The target is a MoaD/ThiS family protein from Brevundimonas.

Target sequence: MTQAATIKIVFFGRPADRFGGERMIDGPQGGLRMSDLRRRIAITADGGDILLDPAIRGAVDGVECDDDAWVSPGQEAAFFSIFSGG

Starting antibody Fv, numbered sequentially along each chain: VH: EVQLVESGGGLVQPGGSLRLSCAASGFTVSSYVIHWVRQAPGKGLEWVAATYAPRGEITYADSVKGRFTISADTSKNTAYLQMNSLRAEDTAVYYCARQADGSLGSFDYWGQGTLVTVSS VL: DIQMTQSPSSLSASVGDRVTITCRASQSVHFVLAWYQQKPGKAPKLLIYSALRLHSGVPSRFSGSRSGTDFTLTISSLQPEDFATYYCQQAFSGTTFGQGTKVEIK

Structure prediction before any mutation:
């Protein structure tokens, strides 16, 4: 039985301006790396290529992390620019 | 040891100008978003302005746009707030603060504040 | 503009009491919310970041919670040094602070 698992992704700053404030993404039940999540969005979303900019940071459950961090279904991932003017 | 020290506050007449300084030590100003936050006597906190020097990014509260200018001098490790056309409602203690690394938009270090009084 | 409404504006409590302060956002700020403590004549001090996370060096009696646009700061057992004013702050869209909650020790 393959279980579809959903990861909530929230965007702040420049990413939100480009393609909106949040997205739900299907992912493996065991999770995936933030780098994989970044690439997946970059390929599939209009304007998603902004996530390939190294200035865009990531967080999991409100804690900033690098691209090696794991994200599991049920957690909340975020991609953001550190200057969150709106 | 991370430290921020504000200076330049004082008494000024309405319409006057004042420049506040925020001298940083224990970290490089150009590596962080630097904020100014003010607090009128007996009142709450009000965000004023922010700058992120590496990208030349600057934002102001609507209440100060066109009158205040935030800047940074990386050679002096100091941020500035140039305040022009001052009004009585600008009277406050002005804090500079550093945006925390590893969290969104929270301020982990604050200076002691400098008092600006705008009065006839 | 996102408005942050704190309640109560002030409260009095005894040492050992459980104290809860509420902050409501006028629209979603997700987890981008911080809590600060400010004592008279001093700069604010960060307590909680990202709604739920305890800042380094802050006693474990402080905690945060999130339910939609409602956020709480809880002090599980009030201590004499907890007399202060508490502010919430959102940074999801711009930066705005709540109006503050003054906690007085009986």
């Amino acid at each position: 039985m393959t279980q579809a698992a959903t990861i909530k992704i929230v965007f702040f700053g420049r990413p939100a301006d480009r393609f909106g404030g949040e997205r739900m993404i299907d992912g493996p039940q065991g999770g995936l790396r933030m780098s994989d999540l970044r690439r997946r969005i970059a390929i599939t979303a209009d304007g998603g290529d902004i996530l390939l900019d190294p200035a865009i940071r990531g967080a999991v459950d409100g804690v900033e992390c690098d691209d090696d961090a794991w994200v599991s279904p049920g957690q909340e991932a975020a991609f953001f620019s550190i200057f969150s003017g709106g | 040891e991370v430290q921020l020290v504000e200076s330049g506050g004082g008494l000024v007449q309405p319409g006057g100008s004042l420049r506040l300084s925020c001298a940083a030590s224990g970290f490089t100003v150009s590596s962080y978003v630097i904020h100014w936050v003010r607090q009128a006597p007996g009142k709450g906190l009000e965000w004023v302005a922010a700058t992120y020097a590496p990208r030349g990014e600057i934002t102001y509260a609507d209440s100060v746009k066109g009158r205040f200018t935030i800047s940074a001098d990386t050679s002096k490790n100091t941020a500035y707030l140039q305040m022009n056309s001052l009004r009585a409602e600008d009277t406050a203690v002005y804090y500079c603060a550093r945006q925390a690394d590893g969290s969104l938009g929270s301020f982990d270090y604050w200076g002691q504040g400098t008092l600006v009084t705008v009065s006839s | 503009d996102i408005q942050m409404t704190q309640s109560p504006s002030s409260l009095s409590a005894s040492v050992g009491d459980r104290v809860t302060i509420t902050c409501r956002a006028s629209q979603s700020v997700h987890f981008v919310l911080a809590w600060y403590q400010q004592k008279p004549g001093k700069a604010p001090k960060l307590l909680i970041y990202s709604a739920l996370r305890l800042h380094s060096g802050v006693p474990s009696r402080f905690s945060g919670s999130r339910s939609g646009t409602d956020f709480t700061l809880t002090i599980s057992s009030l201590q004499p040094e907890d007399f202060a004013t508490y502010y919430c702050q959102q940074a999801f869209s711009g930066t705005t602070f709540g109006q503050g909650t003054k906690v007085e020790i009986k």

All structures and binding changes here come from computational prediction, not from measurement.

Q: Heavy-chain Y52 rests against target I82 and F83. What does Y52I do?

A: The candidate is expected to be a far weaker binder than the starting template, and cannot be placed reliably. Isoleucine is hydrophobic but probably cannot match the ring's broad surface.

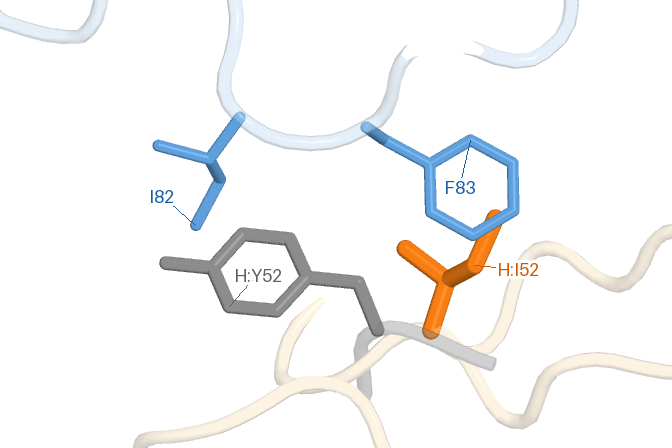
Heavy-chain Y52I overlaid on the template's pose, with the old side chain gray, the new one orange, and target I82 and F83 blue. Each close-up shows one of several predicted models, with close polar atoms joined by dashes; the text goes by what most predictions agree on, which may be fewer bonds.

Q: What if heavy-chain Y52D replaces that same ring with an acid?

A: This is predicted to be strongly deleterious, again with no dependable pose. A charge likely suits this nonpolar patch poorly.

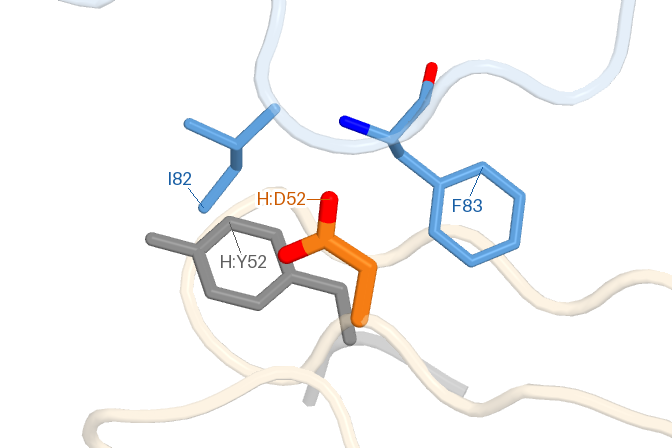
Heavy-chain Y52D overlaid on the template's pose, beside target I82 and F83.

Q: Light-chain R53 hydrogen-bonds to the target's D61 backbone and touches V63. How does R53K fare?

A: A weaker binder is expected, and its placement is uncertain. Lysine keeps the positive charge, so charge alone seems insufficient here.

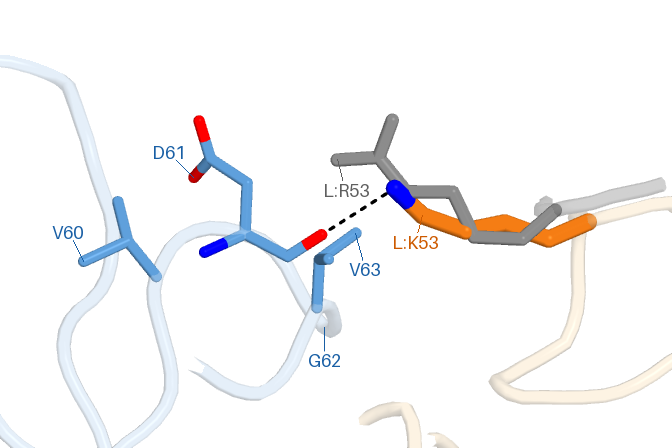
Light-chain R53K near target V60 through V63.

Q: And light-chain R53Y, replacing the same arginine beside target D61 and V63?

A: It is predicted to be beneficial and becomes the template. Tyrosine keeps both interactions and adds contact with target G62, perhaps because a flat ring fits well over glycine's exposed backbone.

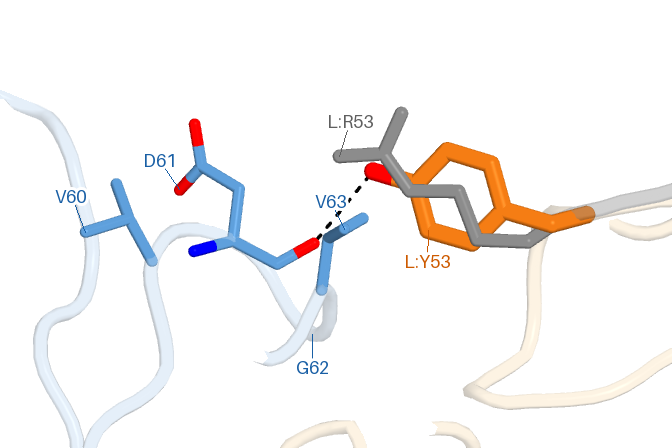
Light-chain R53Y near target V60 through V63.

Q: Light-chain G94 only grazes target S84 and G85. What comes of G94K?

A: The candidate is expected to be a stronger binder and is carried forward. Lysine also makes little contact, but other interactions shift, including a new hydrogen bond from the light-chain A91 backbone to target S84. Replacing flexible glycine may settle the CDR-L3 loop.

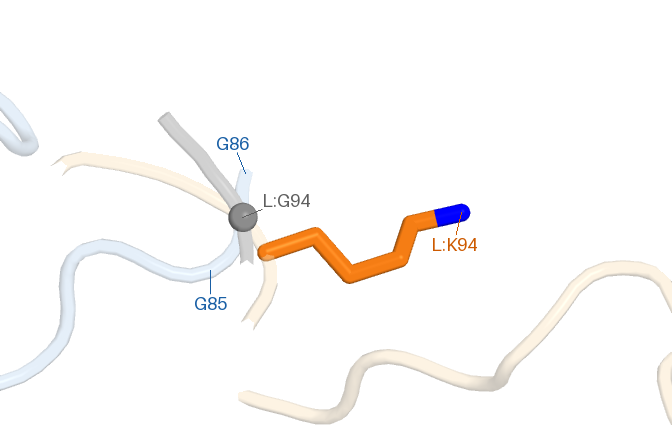
Light-chain G94K near target G85 and G86.

Q: Heavy-chain V33 sits against target I82 and F83. What happens with V33F?

A: The prediction is strongly deleterious, and no reliable pose emerges. The ring may be too large for the space valine fills.

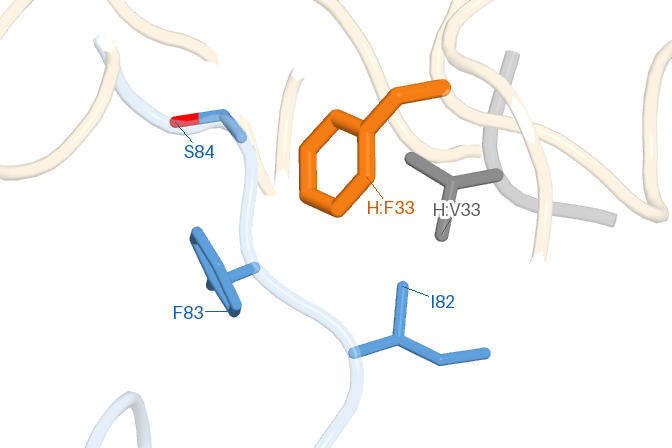
Heavy-chain V33F near target I82, F83 and S84.

Q: Light-chain K94 lightly brushes target S84 and G85. What about K94Y?

A: It is expected to be a weaker binder, so lysine stays. Tyrosine lies against target G85 and G86, but the hydrogen bond between light-chain A91 and target S84 disappears. The added contact may come at the cost of a favorable loop shape.

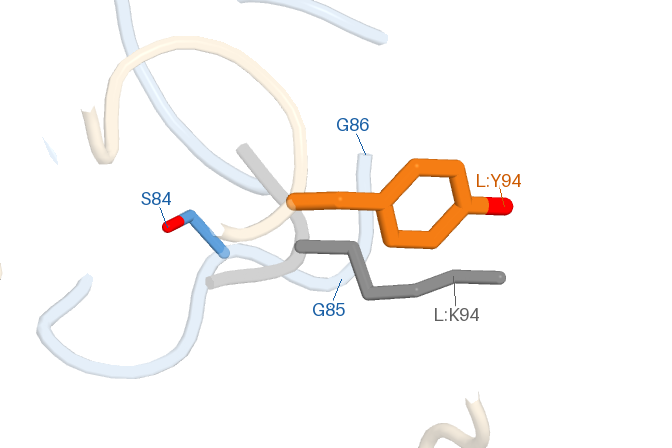
Light-chain K94Y near target S84, G85 and G86.

Q: Heavy-chain A50 contacts target F83. What is the effect of A50L?

A: A much weaker binder is expected, with no trustworthy placement. Leucine probably crowds the space that receives the target's ring.

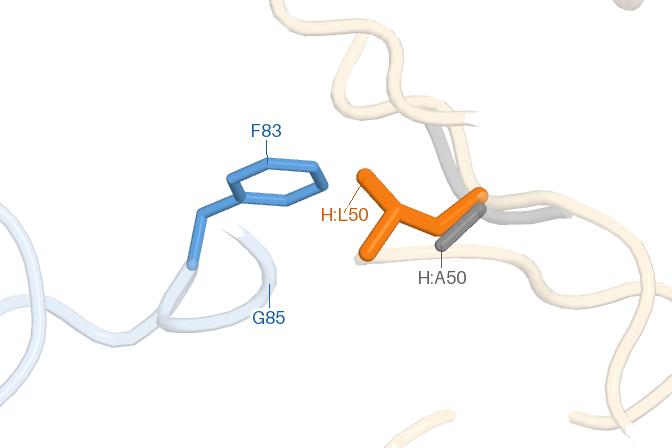
Heavy-chain A50L overlaid on the template's pose, beside target F83 and G85.

Q: Heavy-chain L104, in CDR-H3, touches target G62 and F80 in the template. Does L104I matter?

A: Yes, it is predicted to be beneficial and is kept. Isoleucine holds both contacts and reaches target F12, while light-chain F31 trades target D61 and E76 for F12 and A78. Branching nearer the backbone may fit this aromatic patch better.

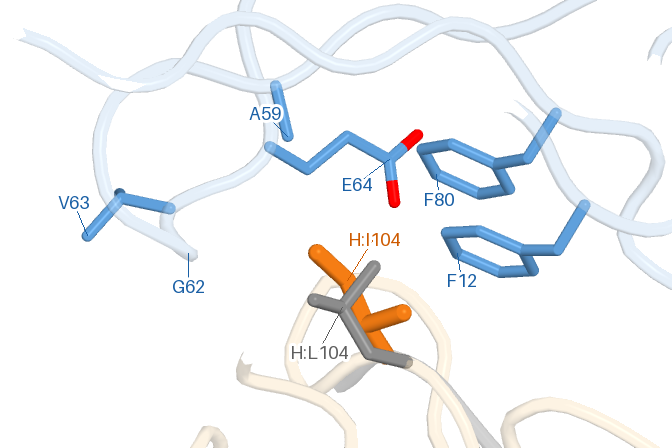
Heavy-chain L104I among target residues including F12, G62, E64 and F80.

Q: Heavy-chain T59 lies against target F83 and G85. How does T59R compare?

A: It is predicted to be strongly deleterious. Arginine still touches target F83 but swaps G85 for G86, which loses its contacts with heavy-chain H35 and W47. The long side chain may displace the target's tail, a cost that new salt bridges elsewhere apparently do not repay.

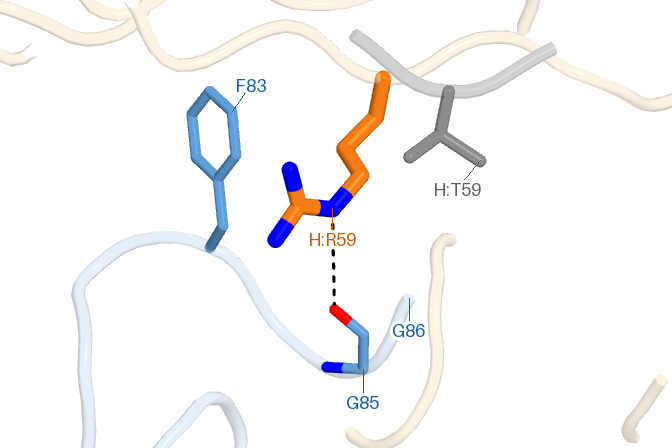
Heavy-chain T59R near target F83, G85 and G86.

Q: Heavy-chain S103, in CDR-H3, has no consistent contact with the target. What does S103L bring?

A: A stronger binder is expected, and this becomes the template. Leucine makes no consistent contact either. Heavy-chain T59 gains a hydrogen bond to the target's G85 backbone while contacts with target G86 are lost, which leaves the improvement without a clear explanation.

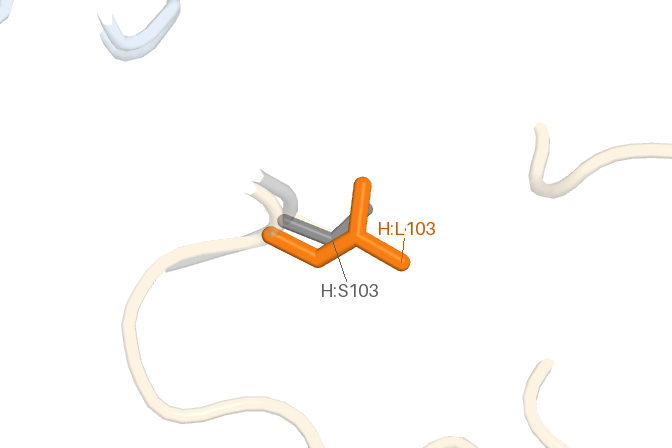
Heavy-chain S103L, with no target residue close enough to show.

Q: Light-chain F31, in CDR-L1, spans target V10, F12, G62 and A78. What follows from F31L?

A: The candidate is expected to be a far weaker binder. Leucine reaches only target D61 and G62, and neighboring light-chain H30 loses its hydrogen bond to target K8. The larger ring seems necessary to cover the hydrophobic face of the target's strands.

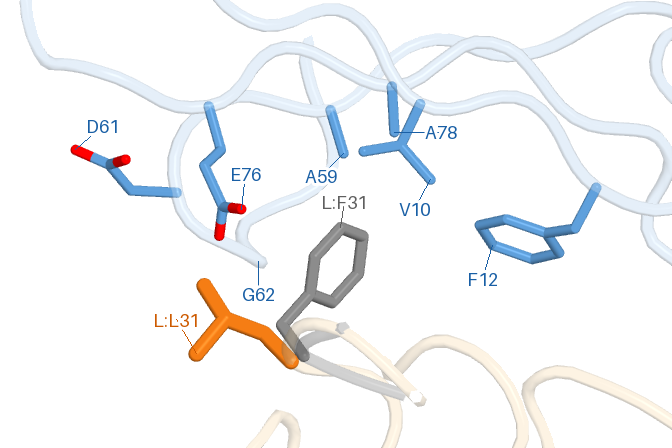
Light-chain F31L among target residues including V10, F12, D61, G62 and A78.

Q: Heavy-chain T51 has only marginal contact with target F83. What does T51Y change?

A: It is predicted to be neutral, and the template keeps threonine. Tyrosine scarcely meets target F83 either, suggesting that this side chain points away from the interface.

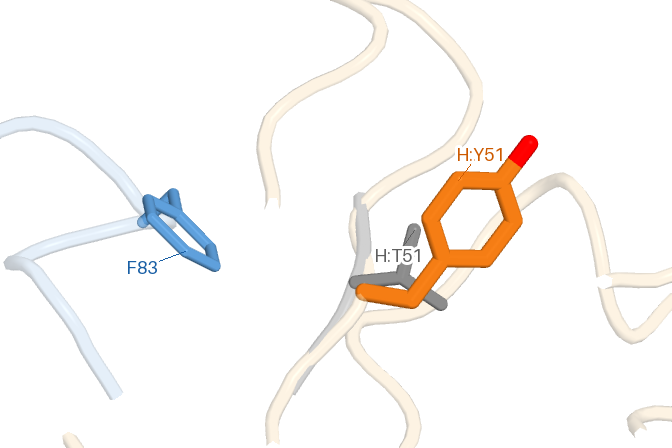
Heavy-chain T51Y near target F83.

Q: Heavy-chain Y52 still rests on target I82 and F83. How does Y52A fare?

A: A much weaker binder is expected. Alanine retains target F83 but loses I82, and heavy-chain T59 loses its hydrogen bond to target G85. A methyl group appears too small to stand in for the ring.

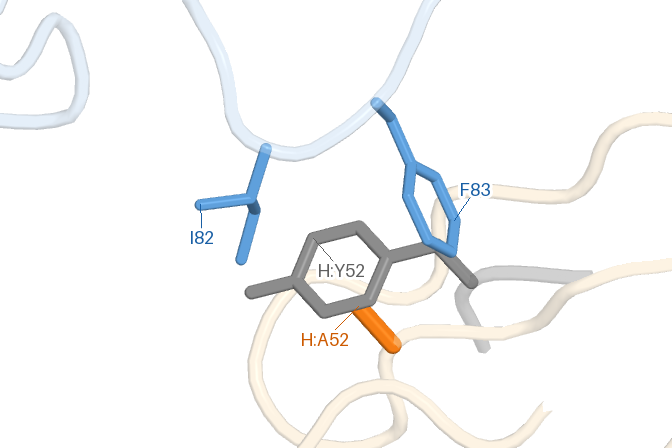
Heavy-chain Y52A near target I82 and F83.

Q: What does heavy-chain Y52D do in the current template, where tyrosine has those same partners?

A: It is again predicted to be strongly deleterious. Aspartate merely skims target I82 and no longer meets F83. Every replacement tried here points to a need for tyrosine's broad aromatic surface.

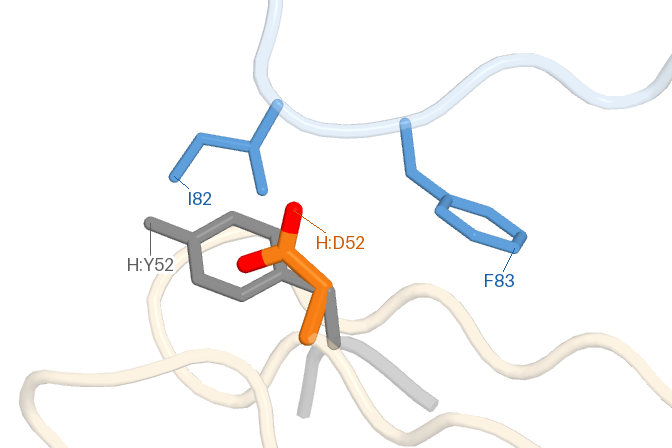
Heavy-chain Y52D near target I82 and F83.

Q: Heavy-chain A50 now only brushes target F83. What about A50R?

A: This candidate is expected to be a far weaker binder, and its pose is unresolved. Arginine probably brings too much bulk, as well as a charge, to a nonpolar site.

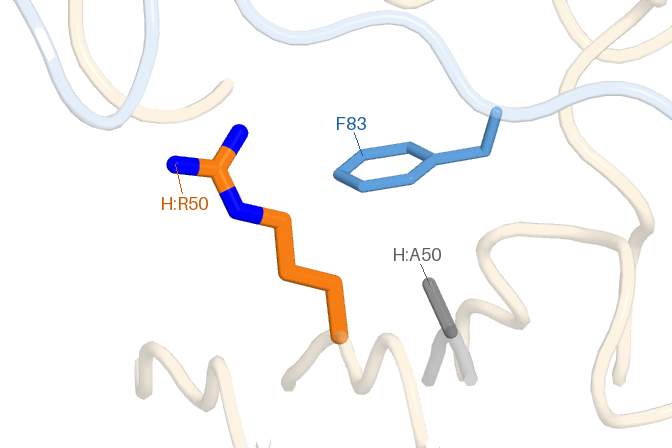
Heavy-chain A50R near target F83.

Q: With that alanine's contact to target F83 now slight, how does heavy-chain A50L fare?

A: The prediction remains strongly deleterious, without a reliable pose. Slight contact need not mean spare room, and both larger residues suggest that alanine's small size matters.

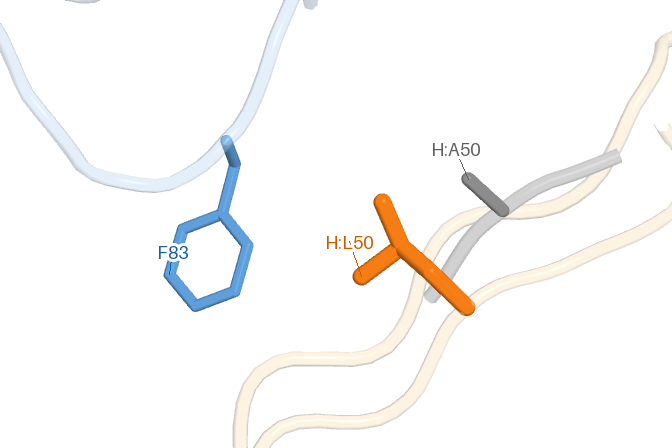
Heavy-chain A50L near target F83.

The best design carries heavy-chain S103L/L104I and light-chain R53Y/G94K. It is expected to be a far stronger binder than the start, and its interface is modelled with confidence.

Final sequence: VH: EVQLVESGGGLVQPGGSLRLSCAASGFTVSSYVIHWVRQAPGKGLEWVAATYAPRGEITYADSVKGRFTISADTSKNTAYLQMNSLRAEDTAVYYCARQADGLIGSFDYWGQGTLVTVSS VL: DIQMTQSPSSLSASVGDRVTITCRASQSVHFVLAWYQQKPGKAPKLLIYSALYLHSGVPSRFSGSRSGTDFTLTISSLQPEDFATYYCQQAFSKTTFGQGTKVEIK

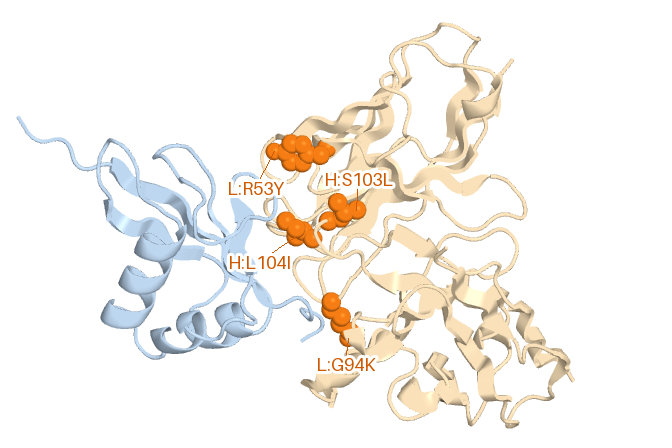
The final complex, with the target pale blue, the binder pale orange, and side chains that differ from the start as orange spheres.

The predictions favor a close hydrophobic fit around target I82 and F83: an aromatic ring at heavy-chain Y52, flanked by compact heavy-chain V33, A50 and T59. On the target's strands, they favor the ring of light-chain F31 over V10, F12 and A78, and branched heavy-chain I104 against F12 and F80. Along the target's D61 to V63 loop, light-chain Y53 supplies both a flat surface and a hydrogen bond to the backbone.

Light-chain K94 and heavy-chain L103 are also preferred, apparently for indirect reasons. The modelled salt bridges from heavy-chain D101 to target R57 and from light-chain R66 to target E76 persist, though no candidate tests them. The predictions argue against removing the rings at heavy-chain Y52 or light-chain F31, and against adding bulk or charge at the positions that cradle target F83.